# Mutating an antibody Fv against a DUF1018 protein

The target was a DUF1018 domain-containing protein from Acetobacteraceae. Its binding site was mostly helical, mixing hydrophobic side chains with several arginines and glutamates.

Target sequence: MRHSRQDQKRLLALVHIAKKDLALEDESYRSLLHRIAGQNSARGMTEKQLNDVLAEFKRLGWEKSPRKKRYVAANRASVRKIFVLWGSLRDHLACKGSRAGLRVFVERMTGVSDPNFLDDQKAQQVIEALKAMQKRKRA

Starting Fv: VH: QITLKESGPTLVKPTQTLTLTCTFSGFSVNSLVLFVSWIRQPPGKALEWLASINFFNFTNNNPSLKSRLTVTKDTSKNQVVLTMTNMDPVDTATYYCARADPGNVMLFGLDVWGQGTLVTVSS VL: DIQMTQSPSSLSTSVGDRVTITCRASQGISDFLAWYQQKPGKAPKLLIYAASSLQSGVASRFSGSGSGTDFTFTISSLQPEDVATYFCQQGYGRPETFGQGTKLEIK

Predicted starting complex, target first:
């Protein structure tokens, strides 16, 4: 138990490093924390909760390398196109084009919990699905 | 008119593998917005989500059952197929397939259900 | 897993009465909640999606509200054909769990 405070500090630092390495926007980061641990801040999390958060970061492509870039670059053009298509469907979506709605859609389509972490193939799949939804609304 | 119909054996012995098919009419399993779930309901009990599959063959399985479940598509027959291994009497339930409305993007509401098929697991 | 707890487990009331059923999630699920009606021997029927949006073809006496963890389903004036079991389902996380159900009967 005495060493748990030091381990907690180490894990918290890794969570902050992972946030930076993955270039997470605050909203995406808080959403991930809430999904994994039910909290919107890593402060006060148990070692188990912090390890669960780190496991999710590793699933998203983060590796512990303080000097090397391991950024799994979201295809910026593809991700922007996803947000544009999602926004164009706003009035036809039950979630009114919310970011939470987009996260749920993307996760159900690809298993990836944040659109910013889609690889090129998965981003294209999401784009194709959104275009198909758009075409049906016109018909 | 979109309809789904489950078919397969109604009686299975313990340890056997269950294979159920969900046949679509009025909707193609090749739709880019296909999203289909399998759900079961033991007699008198709550509904339990089992698994889902989309057009790109991405599947999600209930973690408590994931090693037992496989979901695939058979495009030639316009079907989605559930396979569940090592059946046990506690798996006795009515099995449903259902889809989410691709045009409304409800993301999680299941708007079309099959009639369901009762599967009894008994020695 | 996100646990969904419905209350009450059963309810007996009179035609014309207002019916209220609640559903509580073990963690925040935003508005990703659906309500279903299930009559004996039948598949569930979707009534409400996105916590408060009425499914096409569903009577206006049915409504839903809530966000986060606490959700309410209401029948404004109970009709004889509303005798059924009602279920909530969260769509926020996997597995997409259901509540245990509320059996609604008429006195």
């Amino acid at each position: 138990m005495r060493h748990s405070r030091q381990d907690q500090k180490r894990l918290l630092a890794l969570v902050h490093i992972a946030k930076k390495d993955l270039a997470l926007e605050d909203e995406s980061y808080r959403s991930l924390l809430h999904r994994i641990a039910g909290q919107n801040s890593a402060r006060g999390m148990t070692e188990k909760q912090l390890n669960d958060v780190l496991a999710e970061f590793k699933r998203l492509g983060w590796e512990k390398s303080p000097r090397k870039k391991r950024y799994v670059a979201a295809n910026r053009a593809s991700v922007r196109k996803i947000f544009v298509l999602w926004g164009s469907l706003r009035d036809h979506l039950a979630c009114k084009g919310s970011r939470a709605g987009l996260r749920v859609f993307v996760e159900r389509m690809t298993g990836v919990s944040d659109p910013n972490f889609l690889d090129d193939q998965k981003a294209q799949q999401v784009i194709e699905a959104l275009k198909a939804m758009q075409k049906r609304k016109r018909a | 008119q979109i309809t789904l119909k489950e078919s397969g054996p109604t009686l299975v012995k313990p340890t056997q593998t269950l294979t159920l098919t969900c046949t679509f009419s009025g909707f193609s399993v090749n739709s880019l917005v296909l999203f289909v779930s399998w759900i079961r309901q033991p007699p008198g009990k709550a509904l339990e989500w089992l698994a889902s599959i989309n057009f790109f063959n991405f599947t999600n399985n209930n973690p408590s059952l994931k090693s037992r479940l496989t979901v695939t598509k058979d495009t030639s027959k316009n079907q989605v197929v559930l396979t569940m291994t090592n059946m046990d009497p506690v798996d006795t339930a009515t099995y449903y397939c259902a889809r989410a409305d691709p045009g409304n993007v409800m993301l999680f509401g299941l708007d079309v259900w099959g009639q369901g098929t009762l599967v009894t697991v008994s020695s | 897993d996100i646990q969904m707890t419905q209350s009450p487990s059963s309810l007996s009331t009179s035609v014309g009465d207002r019916v209220t059923i609640t559903c509580r999630a073990s963690q925040g699920i935003s508005d990703f909640l659906a309500w279903y009606q299930q009559k004996p021997g039948k598949a569930p029927k979707l009534l409400i999606y996105a916590a408060s949006s009425l499914q096409s073809g569903v009577a206006s006496r049915f409504s839903g509200s809530g966000s986060g963890t606490d959700f309410t389903f209401t029948i404004s004036s109970l009709q004889p054909e509303d005798v059924a079991t009602y279920f909530c389902q969260q769509g926020y996380g996997r597995p997409e769990t259901f509540g245990q159900g509320t059996k609604l009967e008429i006195k």

All structures and changes in binding described here were computed, not measured. Numbering is sequential along each chain and follows no antibody scheme. Each mutant was built on the best design so far, called the template.

## Light-chain G91I+Y92D

Introducing G91I+Y92D left predicted affinity about the same. Light-chain Asp92 kept the backbone hydrogen bond to target Arg103 and replaced the tyrosine's packing with a salt bridge, possibly an even trade. Light-chain Ile91, like the glycine, only grazed target Val104 and Arg108.

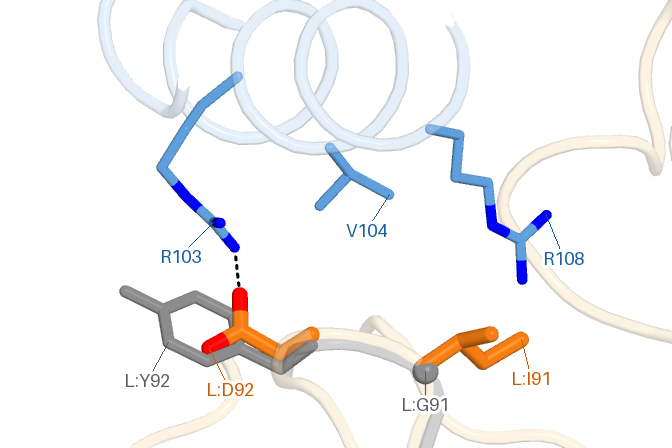
Light-chain G91I+Y92D near target Arg103, Val104 and Arg108, with the old binder overlaid on the new pose, old side chains gray, new ones orange and target residues blue. Each close-up shows one of several predicted models, with close polar atoms joined by dashes; the text goes by what most predictions agree on, which may be fewer bonds.

## Heavy-chain F58L + light-chain E96H

This mutant seemed, in the prediction, to bind less strongly than the template. Heavy-chain Phe58 had rested against target Met109, Thr110 and Gly111, while light-chain Glu96 had formed a salt bridge with target Arg108. The mutant could not be placed reliably, so the fate of those contacts was unknown.

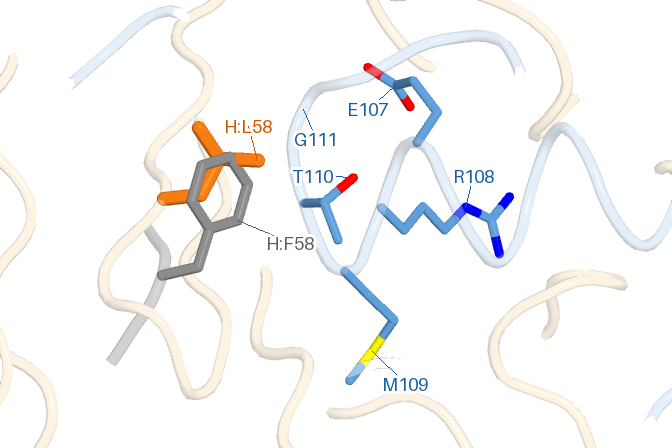
Heavy-chain F58L with target residues Glu107 through Gly111.

## Heavy-chain F35M+G103R

The predicted affinity conferred by F35M+G103R roughly equalled the template's. Heavy-chain Met35 lay against target Arg108, as the phenylalanine had. Heavy-chain Arg103 packed against target Arg136, which the glycine had hardly reached, but repulsion between the positive charges may have cancelled any benefit.

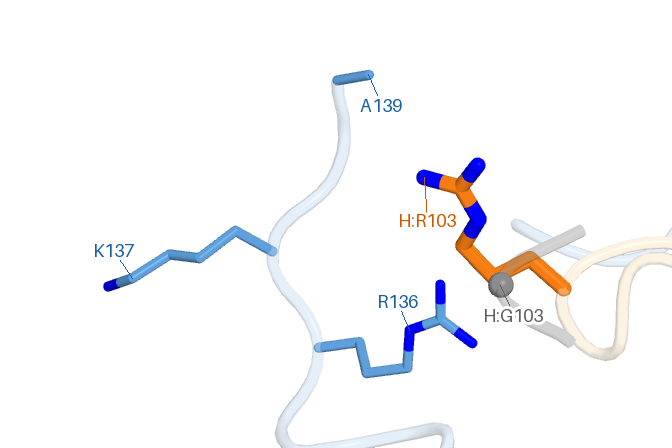
Heavy-chain G103R with target Arg136, Lys137 and Ala139.

## Heavy-chain F56Y+F58Y

The computed verdict on F56Y+F58Y was neutral for binding. Heavy-chain Tyr56 kept the packing against target Met109 and Gln125 and added hydrogen bonds to Glu128 and the Gln125 backbone. Heavy-chain Tyr58 held target Thr110 and Gly111 but lost Met109. The new hydrogen bonds may merely have replaced bonds to water. The starting Fv remained the template.

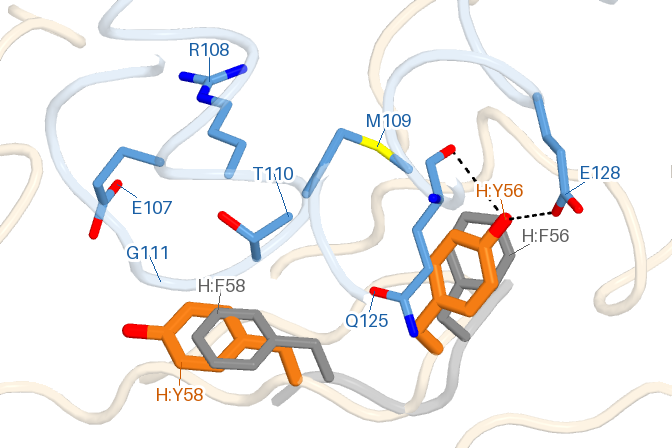
Heavy-chain F56Y+F58Y with target Met109, Thr110, Gly111, Gln125 and Glu128.

## Heavy-chain V105L + light-chain R94Y

The outcome of this pair was a predicted gain in binding, and it became the template. Heavy-chain Val105 had packed only against target Phe105, whereas the longer leucine also reached Trp86, Leu93 and Met133, plausibly filling that hydrophobic patch better. Light-chain Tyr94 settled against target Glu107, where the arginine had made no lasting contact. Either mutation, or both, could have produced the gain.

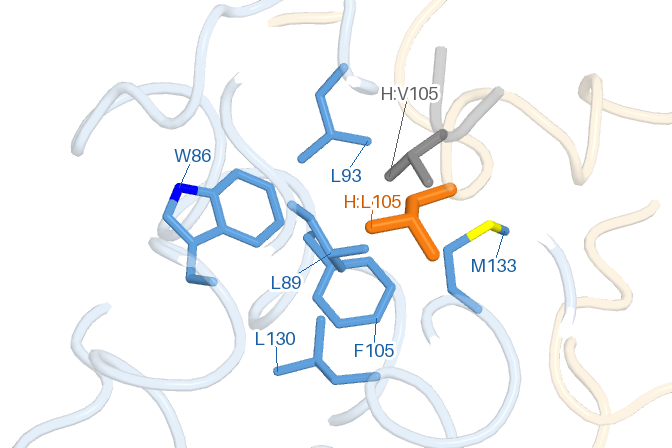
Heavy-chain V105L with target Trp86, Leu93, Phe105 and Met133.

## Heavy-chain F35Q+F58Q

With F35Q+F58Q, the complex was predicted to form less readily. Heavy-chain Gln35 scarcely met target Arg108, against which the phenylalanine had packed. Heavy-chain Gln58 kept target Thr110 and Gly111 and even added Met109. Flexible, polar amides were probably poor substitutes for broad aromatic faces, although the two positions could not be separated.

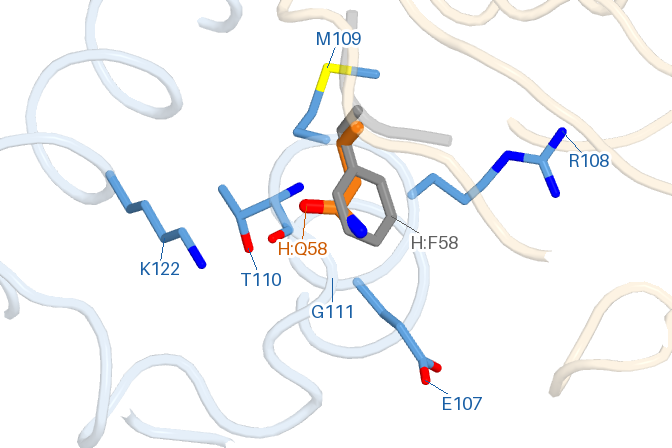
Heavy-chain F58Q with target Glu107 through Gly111 and Lys122.

## Heavy-chain F56V + light-chain S53M

Introducing these mutations lowered predicted affinity. Heavy-chain Val56 still met target Gln125 but no longer reached Met109, which heavy-chain Phe55 picked up. Light-chain Met53 brushed target Ala94 as lightly as the serine had. Losing the ring was a plausible cause, though light-chain Tyr92 also stopped packing against target Arg103.

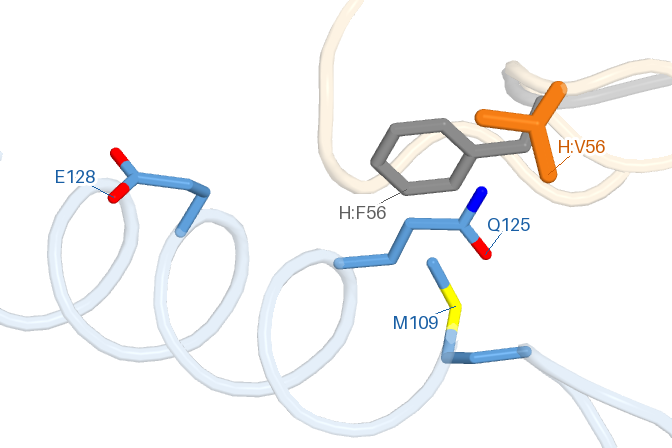
Heavy-chain F56V with target Met109, Gln125 and Glu128.

## Heavy-chain F58I + light-chain Y49W

As modelled, this mutant seemed to bind far less strongly than the template. Heavy-chain Ile58 kept target Thr110 and exchanged Gly111 for Met109. In the light-chain framework, Trp49 leaned on target Ala94 just as the tyrosine had. These modest contact changes did not explain so large a loss.

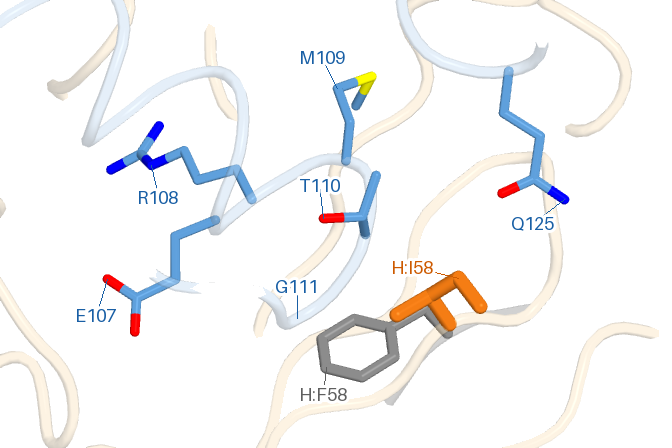
Heavy-chain F58I with target Glu107 through Gly111 and Gln125.

## Heavy-chain L32I+G103E

The predicted affinity conferred by L32I+G103E exceeded the template's, and both mutations were carried forward. Heavy-chain Glu103 kept the glycine's backbone hydrogen bond to target Lys137 and added salt bridges to Arg136 and Lys137. Heavy-chain Ile32 sat against target Glu128 and Ala129, whereas the leucine had met Ala132. Charge complementarity was a reasonable explanation, since the mutant with arginine at position 103 had gained nothing, but the glutamate was never tested alone.

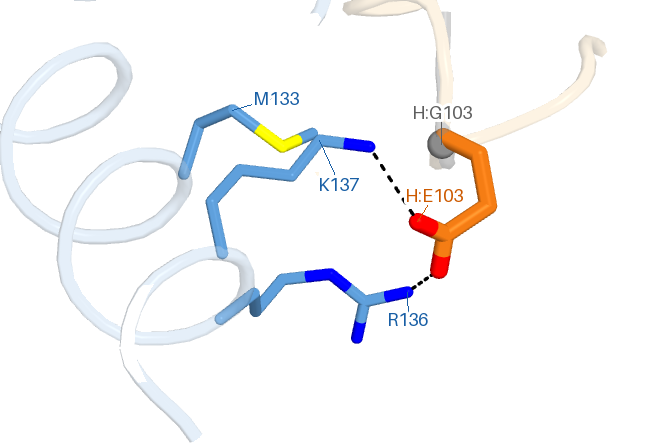
Heavy-chain G103E with target Met133, Arg136 and Lys137.

## Heavy-chain F56Y + light-chain E96D

For this pair, the computed verdict was neutral, and the template stayed. Heavy-chain Tyr56 again added hydrogen bonds to target Glu128 and the Gln125 backbone, with no evident reward. Light-chain Asp96, though shorter than glutamate, preserved the salt bridge to target Arg108.

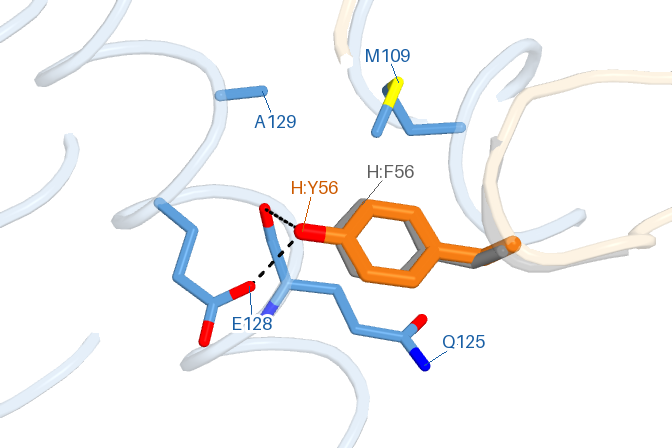
Heavy-chain F56Y with target Met109, Gln125, Glu128 and Ala129.

## Heavy-chain L107D + light-chain S30E

The outcome here was a large predicted loss of binding. Heavy-chain Leu107 had covered target Trp86, Val104 and Phe105. The aspartate instead lay against target Leu93 and Ala94 and hydrogen-bonded to the backbone of Ala94 and Cys95. Heavy-chain Leu105 also ceded target Trp86 and Leu93 to its neighbour Met106, suggesting that a charge on this greasy surface rearranged the loop. Light-chain Glu30, like the serine, only skimmed target Ala100.

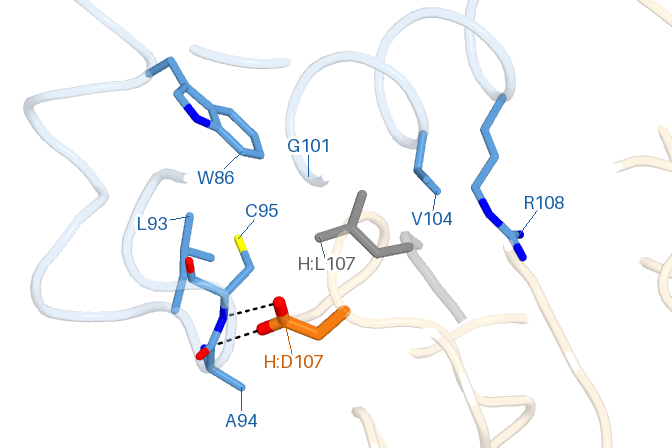
Heavy-chain L107D with target Trp86, Leu93, Ala94, Cys95 and Val104.

## Heavy-chain F58Y+L107S

With F58Y+L107S, the complex was expected to form less readily. Heavy-chain Ser107 kept none of the leucine's packing, and heavy-chain Leu105 again lost target Trp86 and Leu93. Heavy-chain Tyr58 gave up target Met109, but it had also done so in an earlier neutral mutant, making the serine the likelier cause.

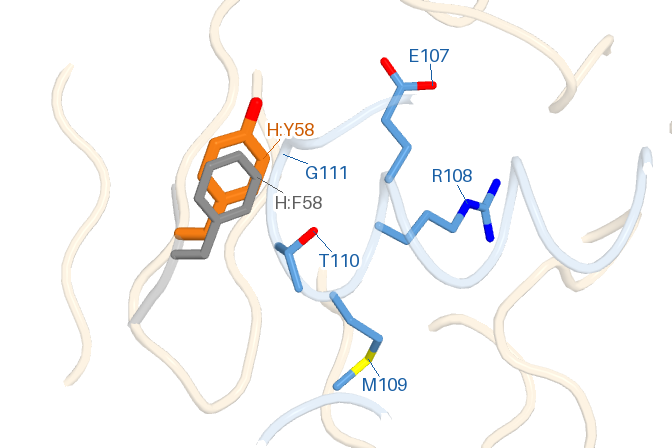
Heavy-chain F58Y with target Glu107 through Gly111.

## Heavy-chain V33L + light-chain D31S

Introducing this pair raised predicted affinity, and it became the template. Heavy-chain Val33 had only grazed target Met133, while the longer leucine packed against Ala129. Light-chain Asp31 had lightly touched target Ala94, and the serine made no persistent contact. Added hydrophobic packing, removal of a charge near a nonpolar surface, or both may have helped.

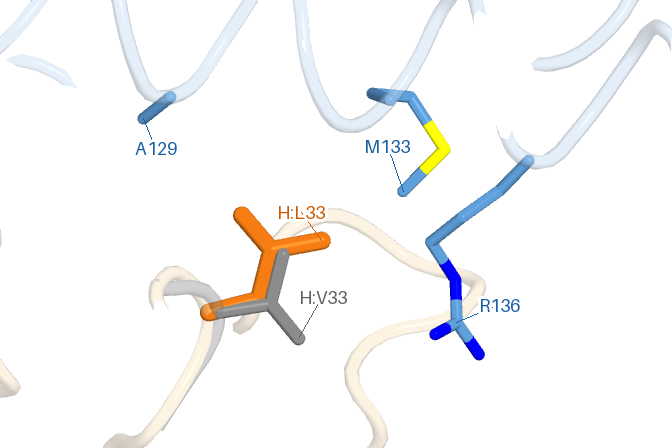
Heavy-chain V33L with target Ala129, Met133 and Arg136.

## Heavy-chain N54D+L107Q

The N54D+L107Q mutant appeared, by prediction, to bind far less strongly than the template. Heavy-chain Asp54 still touched target Met109 but lost the asparagine's hydrogen bond to its backbone, perhaps because a carboxylate cannot donate one. Heavy-chain Gln107 let go of target Val104 and Phe105, and heavy-chain Leu105 once more lost target Trp86 and Leu93. Both mutations could have contributed.

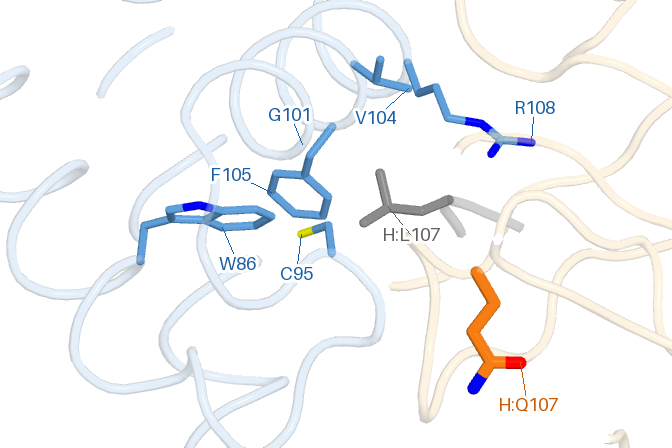
Heavy-chain L107Q with target Trp86, Val104, Phe105 and Arg108.

## The final design and what the target wants

The best design carried heavy-chain L32I+V33L+G103E+V105L and light-chain D31S+R94Y. It was predicted to bind far better than the starting Fv, with a confidently modelled interface.

Final Fv: VH: QITLKESGPTLVKPTQTLTLTCTFSGFSVNSILLFVSWIRQPPGKALEWLASINFFNFTNNNPSLKSRLTVTKDTSKNQVVLTMTNMDPVDTATYYCARADPENLMLFGLDVWGQGTLVTVSS VL: DIQMTQSPSSLSTSVGDRVTITCRASQGISSFLAWYQQKPGKAPKLLIYAASSLQSGVASRFSGSGSGTDFTFTISSLQPEDVATYFCQQGYGYPETFGQGTKLEIK

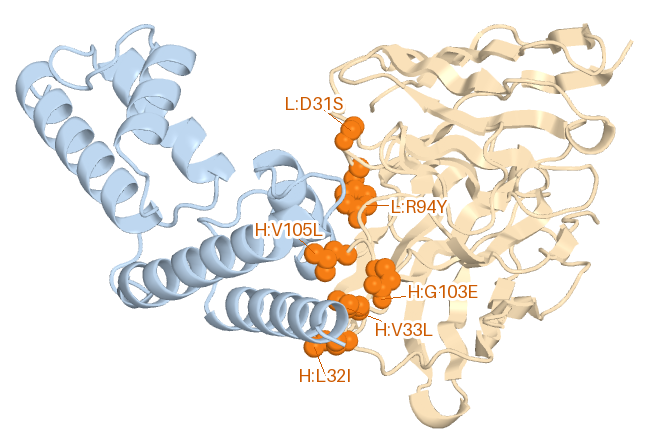
The final complex, with the target pale blue, the binder pale orange and side chains that differ from the start as orange spheres.

The predictions favored leucines at heavy-chain 105 and 107, covering the hydrophobic patch of target Trp86, Leu93, Val104, Phe105 and Met133, and aliphatic residues at heavy-chain 32 and 33 beside target Ala129. They favored acidic side chains opposite two target arginines: heavy-chain 103 facing Arg136 and light-chain 96 facing Arg108. They also favored aromatic rings at heavy-chain 56 and 58 around target Met109, with heavy-chain Asn54 bonding to its backbone, and at light-chain 94 against target Glu107.

The clearest thing to avoid was a polar or charged residue at heavy-chain 107, followed by removing the ring at heavy-chain 56 or 58: every such mutant lost predicted affinity. Extra hydrogen bonds did not guarantee a gain. Because mutations always came in pairs, each single-position preference remained an inference.